Designing a minibinder against a Geminicoccus phage tail protein

The target, a Geminicoccus phage tail protein or possibly one domain of it: MAAISDFFDGMHGVIFPFGGTTAPAGFLMCDGKEYSRLQYPALYAVLLTRFGSSDGDQLFKVPDLRGRVIAGVDNMGGTAAGRLTTAGSGVNGAVLGADGGEQAHTLTVPEIPAHTHADSRYTGTNPGAGSPVAGTGATAVIGQAQGGSTGGGLPHNNVQPTLVLNYIIKT

The starting binder: SFEEEVKEIMSFVKMLIKKYKKGKITKEEVIKLIKAILSGISEMDTDNEEVKKLYKEIEAMLEEIEKSQ

This is the structural model for those sequences.
Amino acid sequence: MAAISDFFDGMHGVIFPFGGTTAPAGFLMCDGKEYSRLQYPALYAVLLTRFGSSDGDQLFKVPDLRGRVIAGVDNMGGTAAGRLTTAGSGVNGAVLGADGGEQAHTLTVPEIPAHTHADSRYTGTNPGAGSPVAGTGATAVIGQAQGGSTGGGLPHNNVQPTLVLNYIIKT
Amino acid sequence: SFEEEVKEIMSFVKMLIKKYKKGKITKEEVIKLIKAILSGISEMDTDNEEVKKLYKEIEAMLEEIEKSQ
């Protein structure tokens, strides 16, 4: 009787989407946990400390894919595709293990489309002393009103249609 | 870079051999660990000459341990 890990003998560091809640034998959840290099030496030889190490000596971390979408490294050893860049997104897609992004975003003024809207002009005859409106006995332009404020400044979500699975990594 | 990765792996192997020579791990344990490291290295770019050299150097160290005692 063969365990699933025997079927995948070798393939250290390969990551699979997984529909179950507990990693099978020979796999770990990609949840950013830290492990001994002595416990998983083959996996360590593939990952090294690319995903971190709290002691720099005996431990290493697995990738943390919780709540993250995977993107391919932008160059994969060749010419950069230019699809995931620090300048464009804040994520350096050329670096294996780089992360970033945000669940929600609050628009800033430079991010809204340029636009104009009409304002109200106050016109009228000169109303006499005590009036806030200056004008003449005929019709005159006497003041300008600011347009009212709009927009609540609340963030919008940043989520494409999504189905959530676990990720497992072969030791 | 591959140079840094190669140095890190070799440092780990040398540390394992040091533990074995100090009696902190058994011959069987160190052999098992080094074989696992070689298996992990085989998932790297095996066409890279630095990776090939690393593999062969660790293989030679393993053979020396297997023949000891």

All structures and binding effects here are computed estimates that only experiments could confirm.

What happens when the binder's glutamate 43, in helix 2, is changed to glutamine? Predicted binding stays about the same. Gln43 keeps the hydrogen bond to the backbone of target Met11, adds one to that of His12, and trades contact with Val46 for Gly10. The charge seems dispensable. The starting binder remains the template, the best design so far, on which each mutant is built.

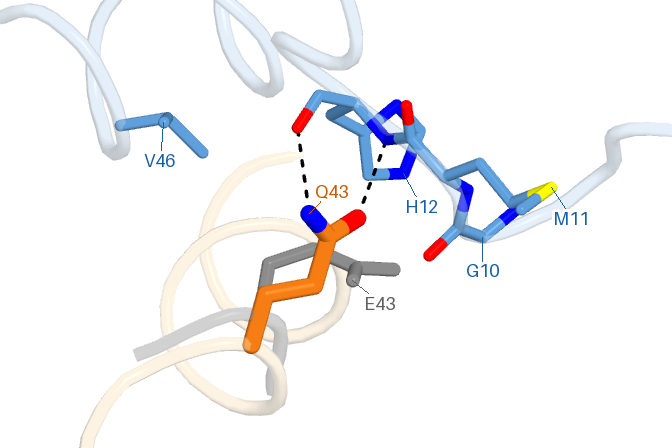
Glutamate 43 to glutamine beside target Gly10, Met11, His12 and Val46, with the old side chain gray, the new one orange and target residues blue. Each close-up shows one of several predicted models, with close polar atoms joined by dashes; the discussion ignores those that don't recur across predictions.

What about leucine 33 to arginine, also in helix 2? This edit is predicted to weaken binding. Leucine rests against the target's nonpolar Leu38 and Pro41. Arginine keeps Pro41 but swaps packing on Leu38 for a hydrogen bond to its backbone, apparently a poor exchange here.

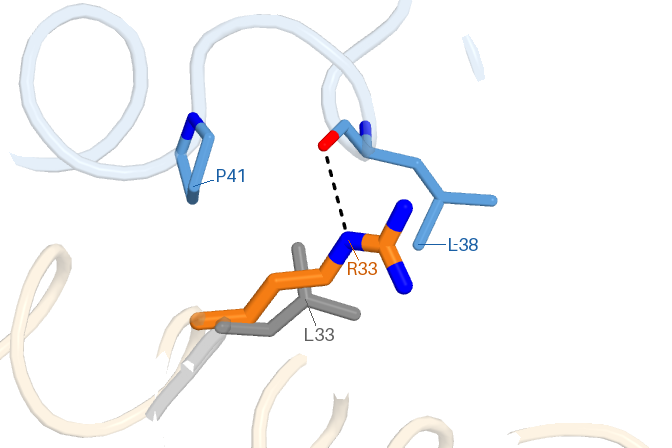
Leucine 33 to arginine, with target Leu38 and Pro41.

How does serine 39 to asparagine fare, further along that helix? It underperforms in silico. Serine lies against target His12 and hydrogen bonds to it, whereas the larger asparagine only grazes it, perhaps because it fits less well.

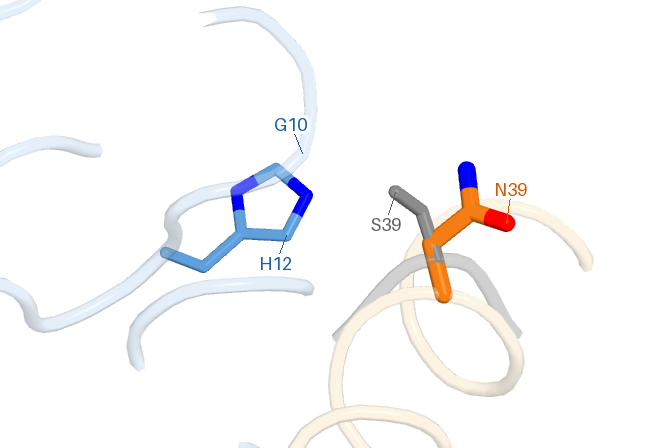
Serine 39 to asparagine, with target Gly10 and His12.

What if glutamate 8 to tyrosine, isoleucine 9 to leucine, leucine 33 to proline and isoleucine 37 to glutamine come together? They are predicted to impair binding severely, leaving no reliable bound arrangement. The original residues contact target Tyr44 and Leu48 from helix 1, and Leu38 and Pro41 from helix 2. Proline may disrupt its helix, but no edit can be singled out.

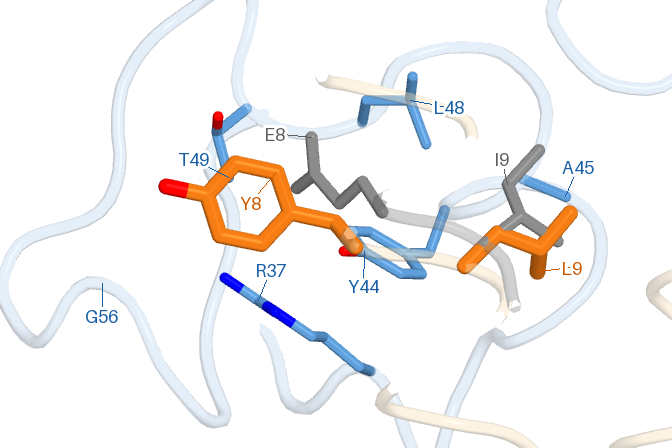
Glutamate 8 to tyrosine and isoleucine 9 to leucine, overlaid on the template's pose near target Arg37, Tyr44, Ala45 and Leu48.

What does glutamate 5 to arginine do in helix 1? It is expected to hurt binding. Both residues touch target Leu48, but glutamate forms a salt bridge with target Arg50, while arginine brings a like charge close and probably repels it.

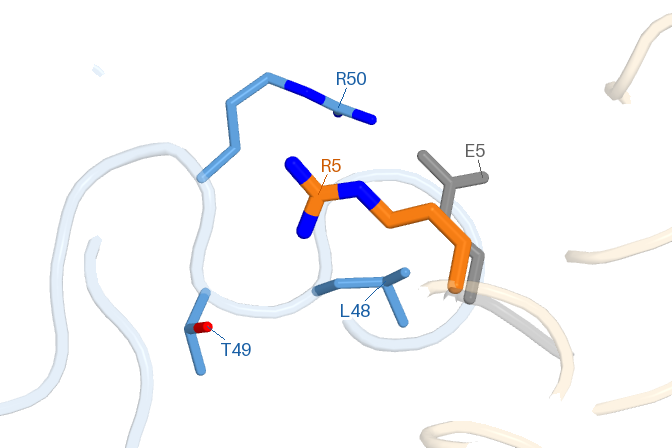
Glutamate 5 to arginine, with target Leu48, Thr49 and Arg50.

And leucine 33 to glutamine? Binding is predicted to diminish. Gln33 retains both target Leu38 and Pro41 and adds a hydrogen bond to the Leu38 backbone, so lost contacts are not the explanation. In this template, the nonpolar patch may simply prefer a nonpolar partner.

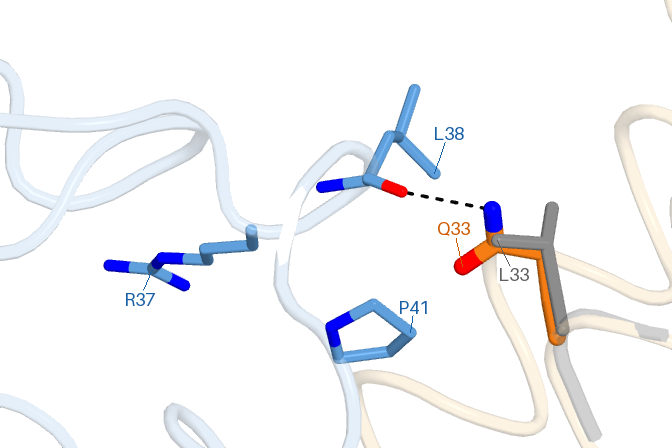
Leucine 33 to glutamine, with target Arg37, Leu38 and Pro41.

What comes of combining glutamate 8 to leucine, phenylalanine 12 to methionine, leucine 33 to phenylalanine and glutamate 43 to arginine? The mutant underperforms badly in silico and cannot be placed on the target with confidence. It removes the glutamates that hydrogen bond to target Tyr44 and Met11, along with the ring that lies against Arg37, Leu38 and Tyr44. Any of the edits could contribute.

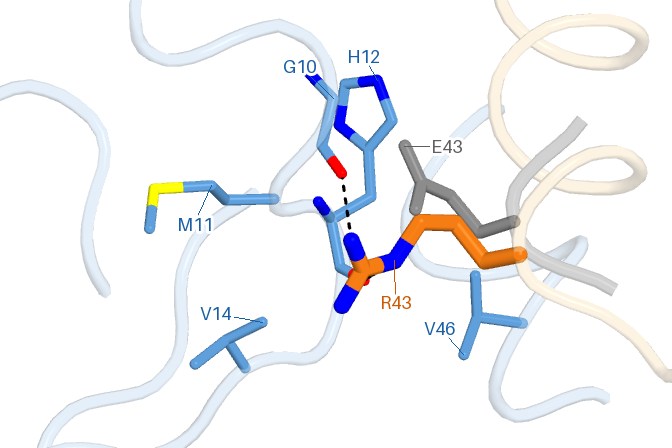
Glutamate 43 to arginine, with target Gly10, Met11, His12, Val14 and Val46.

How about glutamate 8 to asparagine alone? It is predicted to weaken binding drastically, and no dependable complex emerges. Glu8 hydrogen bonds to target Tyr44 and nestles against Tyr44 and Leu48. Asparagine is shorter and neutral, which suggests that reach, charge or both matter here.

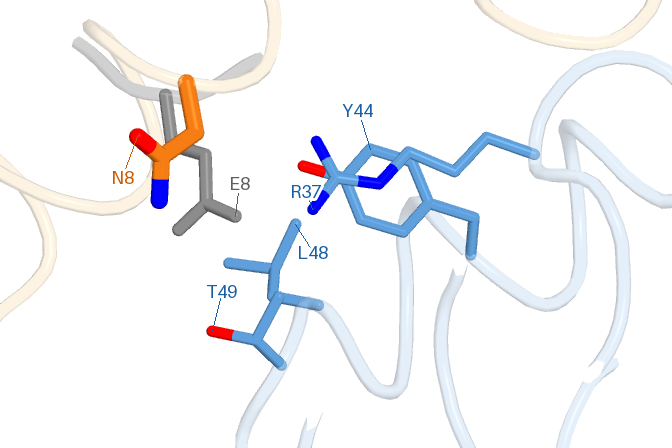
Glutamate 8 to asparagine, with target Arg37, Tyr44, Leu48 and Thr49.

What is the effect of phenylalanine 12 to tryptophan, in helix 1? It is expected to hurt binding. The larger ring keeps target Arg37 and Tyr44 but exchanges Leu38 for Pro41, and the binder's Glu8 stops packing against Tyr44. Phenylalanine's shape may suit this surface better.

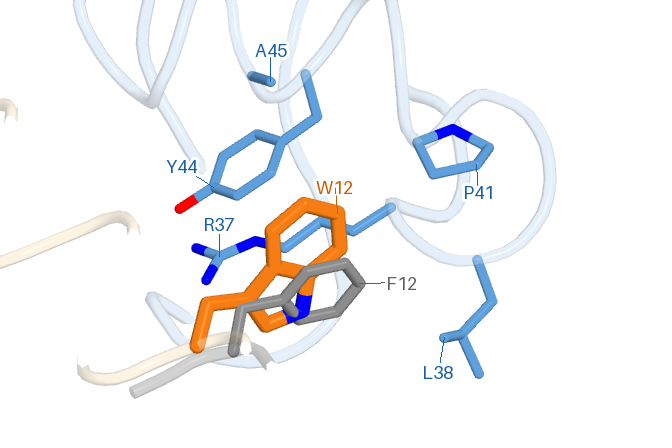
Phenylalanine 12 to tryptophan, with target Arg37, Leu38, Pro41, Tyr44 and Ala45.

What follows from glutamate 8 to glutamine, serine 39 to leucine, glycine 40 to arginine and glutamate 43 to methionine? Together they are predicted to diminish binding sharply, with no trustworthy pose. They alter the residues that hydrogen bond to target Tyr44, His12 and Met11, and add bulk where glycine only brushes the target. Their separate effects are unknown.

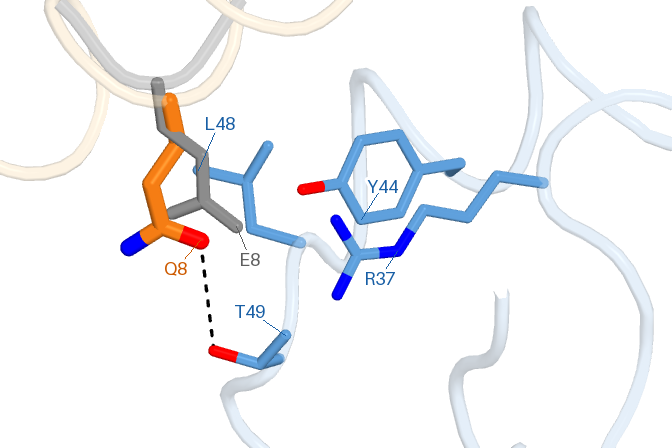
Glutamate 8 to glutamine, with target Arg37, Tyr44, Leu48 and Thr49.

Where does serine 39 to aspartate lead? It is predicted to impair binding. Aspartate preserves both the hydrogen bond and the packing with target His12, so the contacts do not explain the loss. Like asparagine, it may be too large.

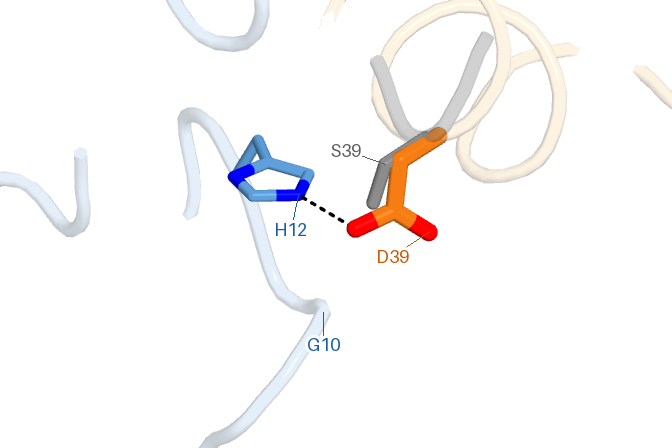
Serine 39 to aspartate, with target Gly10 and His12.

What about glycine 40 to alanine, in helix 2? This edit is predicted to boost binding greatly. Glycine hardly reaches target His12, Ala42, Ala45 and Val46, whereas alanine's methyl group settles against His12 and Ala42. It probably fills a small gap and may also steady the helix.

The binder's Phe12 now reaches target Pro41, and Glu43 hydrogen bonds to the His12 backbone. Some packing is lost, including binder Glu8 on Tyr44 and Ile9 on Leu48. This mutant becomes the template.

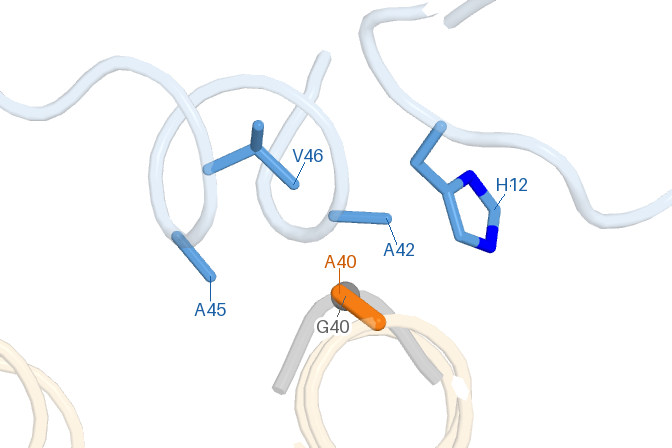
Glycine 40 to alanine, with target His12, Ala42, Ala45 and Val46.

How does this template respond to phenylalanine 12 to methionine, leucine 33 to arginine, alanine 36 to isoleucine and glutamate 43 to leucine? The mutant underperforms by a wide margin in silico, and its placement is uncertain. Positions 12, 33 and 36 all bordered target Pro41, and leucine's side chain cannot make Glu43's hydrogen bonds to the target backbone. The cause cannot be isolated.

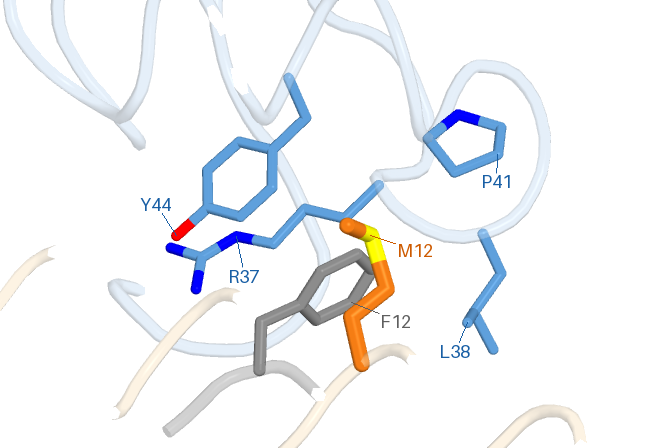
Phenylalanine 12 to methionine, with target Arg37, Leu38, Pro41 and Tyr44.

What of isoleucine 17 to valine, leucine 33 to isoleucine, glutamate 43 to glutamine and valine 51 to isoleucine? Predicted binding is essentially unchanged. Positions 17 and 51, in helices 1 and 3, make no lasting target contact. Ile33 covers target Leu38 and Pro41 as leucine did, and Gln43 keeps the hydrogen bond to the His12 backbone, though not to Met11. These conservative edits seem tolerated together but are not kept.

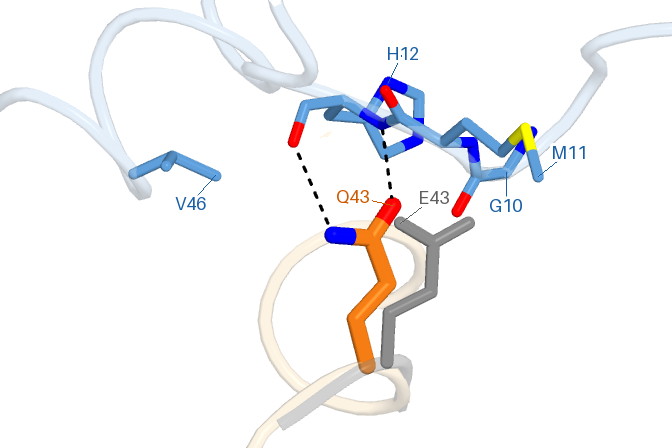
Glutamate 43 to glutamine, with target Gly10, Met11, His12 and Val46.

What happens with alanine 36 to glutamate, isoleucine 37 to aspartate, serine 39 to threonine and glutamate 43 to glutamine? They are expected to hurt binding severely, and no convincing bound structure results. Ala36 and Ile37 sat against target Pro41, so placing charges on that nonpolar ring is a plausible but unproven cause.

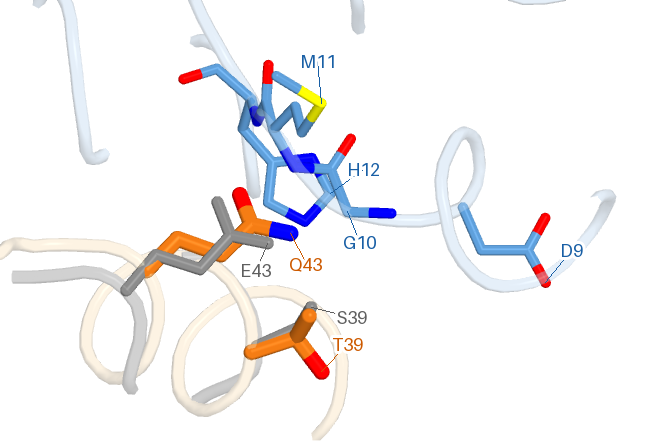
Glutamate 43 to glutamine and serine 39 to threonine, overlaid on the template's pose near target Asp9, Gly10, Met11 and His12.

What about glutamate 5 to aspartate, lysine 19 to leucine, leucine 33 to arginine and glutamate 43 to glutamine? This combination is predicted to improve binding. Asp5 keeps the salt bridge to target Arg50, and Leu19, in helix 1, meets target Leu38 where lysine had no steady contact. Arg33 packs against Leu38 and Pro41 and hydrogen bonds to the Leu38 backbone, while Gln43 keeps the backbone bonds to Met11 and His12. The binder's Glu8 also gains a salt bridge with target Arg37.

Arg33 alone underperformed in the starting binder, so either its surroundings matter or the other edits outweigh its cost. No single edit can take the credit, and all four pass into the new template.

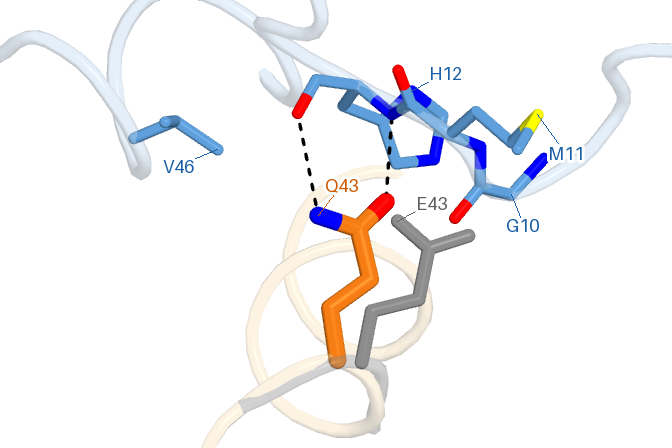
Glutamate 43 to glutamine, with target Gly10, Met11, His12 and Val46.

How does phenylalanine 12 to leucine fare? It is predicted to weaken binding. Leucine keeps target Arg37, Pro41 and Tyr44 and adds Leu38, but the binder's Glu8, Arg33 and Ala36 lose packing on target Leu48, Leu38 and Ala42, respectively. As with tryptophan, a different shape seems to unsettle neighboring contacts.

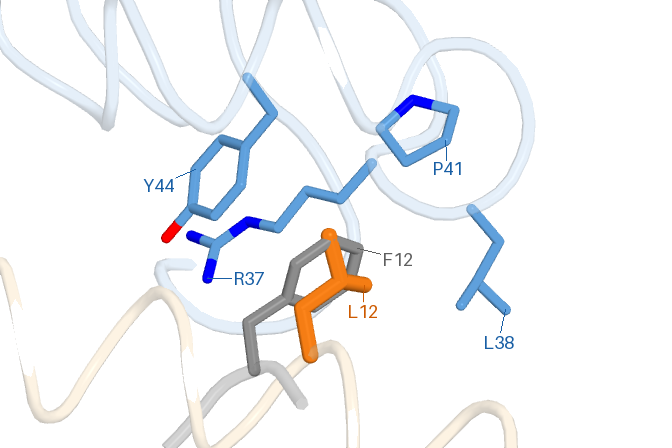
Phenylalanine 12 to leucine, with target Arg37, Leu38, Pro41 and Tyr44.

And isoleucine 37 to valine? It performs about as well as the template in silico. The smaller nonpolar side chain still touches target Pro41, although the binder's Ala40 loses contact with His12. The edit is not kept.

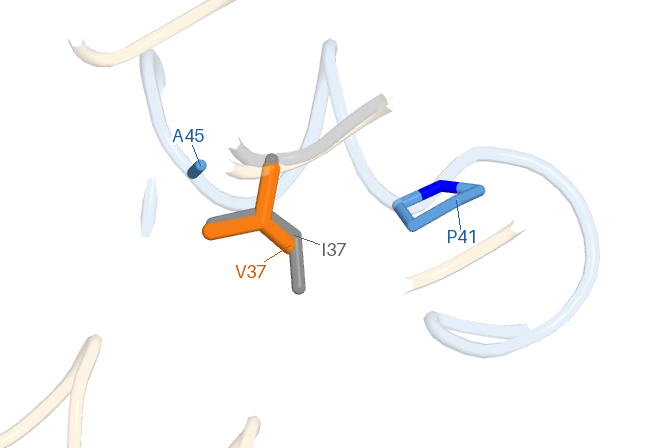
Isoleucine 37 to valine, with target Pro41 and Ala45.

The best design overall carries Asp5, Leu19, Arg33, Ala40 and Gln43. It is predicted to bind far better than the starting binder, with a confidently modelled interface.

Its sequence: SFEEDVKEIMSFVKMLIKLYKKGKITKEEVIKRIKAILSAISQMDTDNEEVKKLYKEIEAMLEEIEKSQ

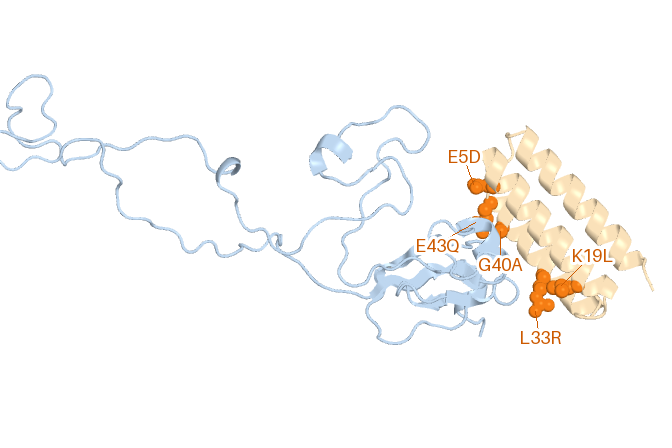
The final complex, with the target pale blue, the binder pale orange and side chains that differ from the start as orange spheres.

On the binder's helix 1, the predictions favor an acidic residue at 5 opposite target Arg50, glutamate at 8 for Tyr44 and Arg37, and phenylalanine at 12 against Arg37, Pro41 and Tyr44. Leucine at 19 offers a nonpolar contact with target Leu38, though it is never tested alone.

On helix 2, they favor alanine at 40 against target His12 and Ala42, the clearest single gain, along with serine at 39 for His12 and glutamine or glutamate at 43 for the backbone of Met11 and His12. Isoleucine or valine at 37 suits target Pro41. Position 33 accepts leucine or isoleucine, with arginine faring well only alongside other edits.

The predictions argue against a positive charge at 5, asparagine at 8, tryptophan or leucine at 12, a lone polar substitution at 33, and larger side chains at 39. Less certainly, they discourage charges at 36 and 37 and several drastic interface edits at once.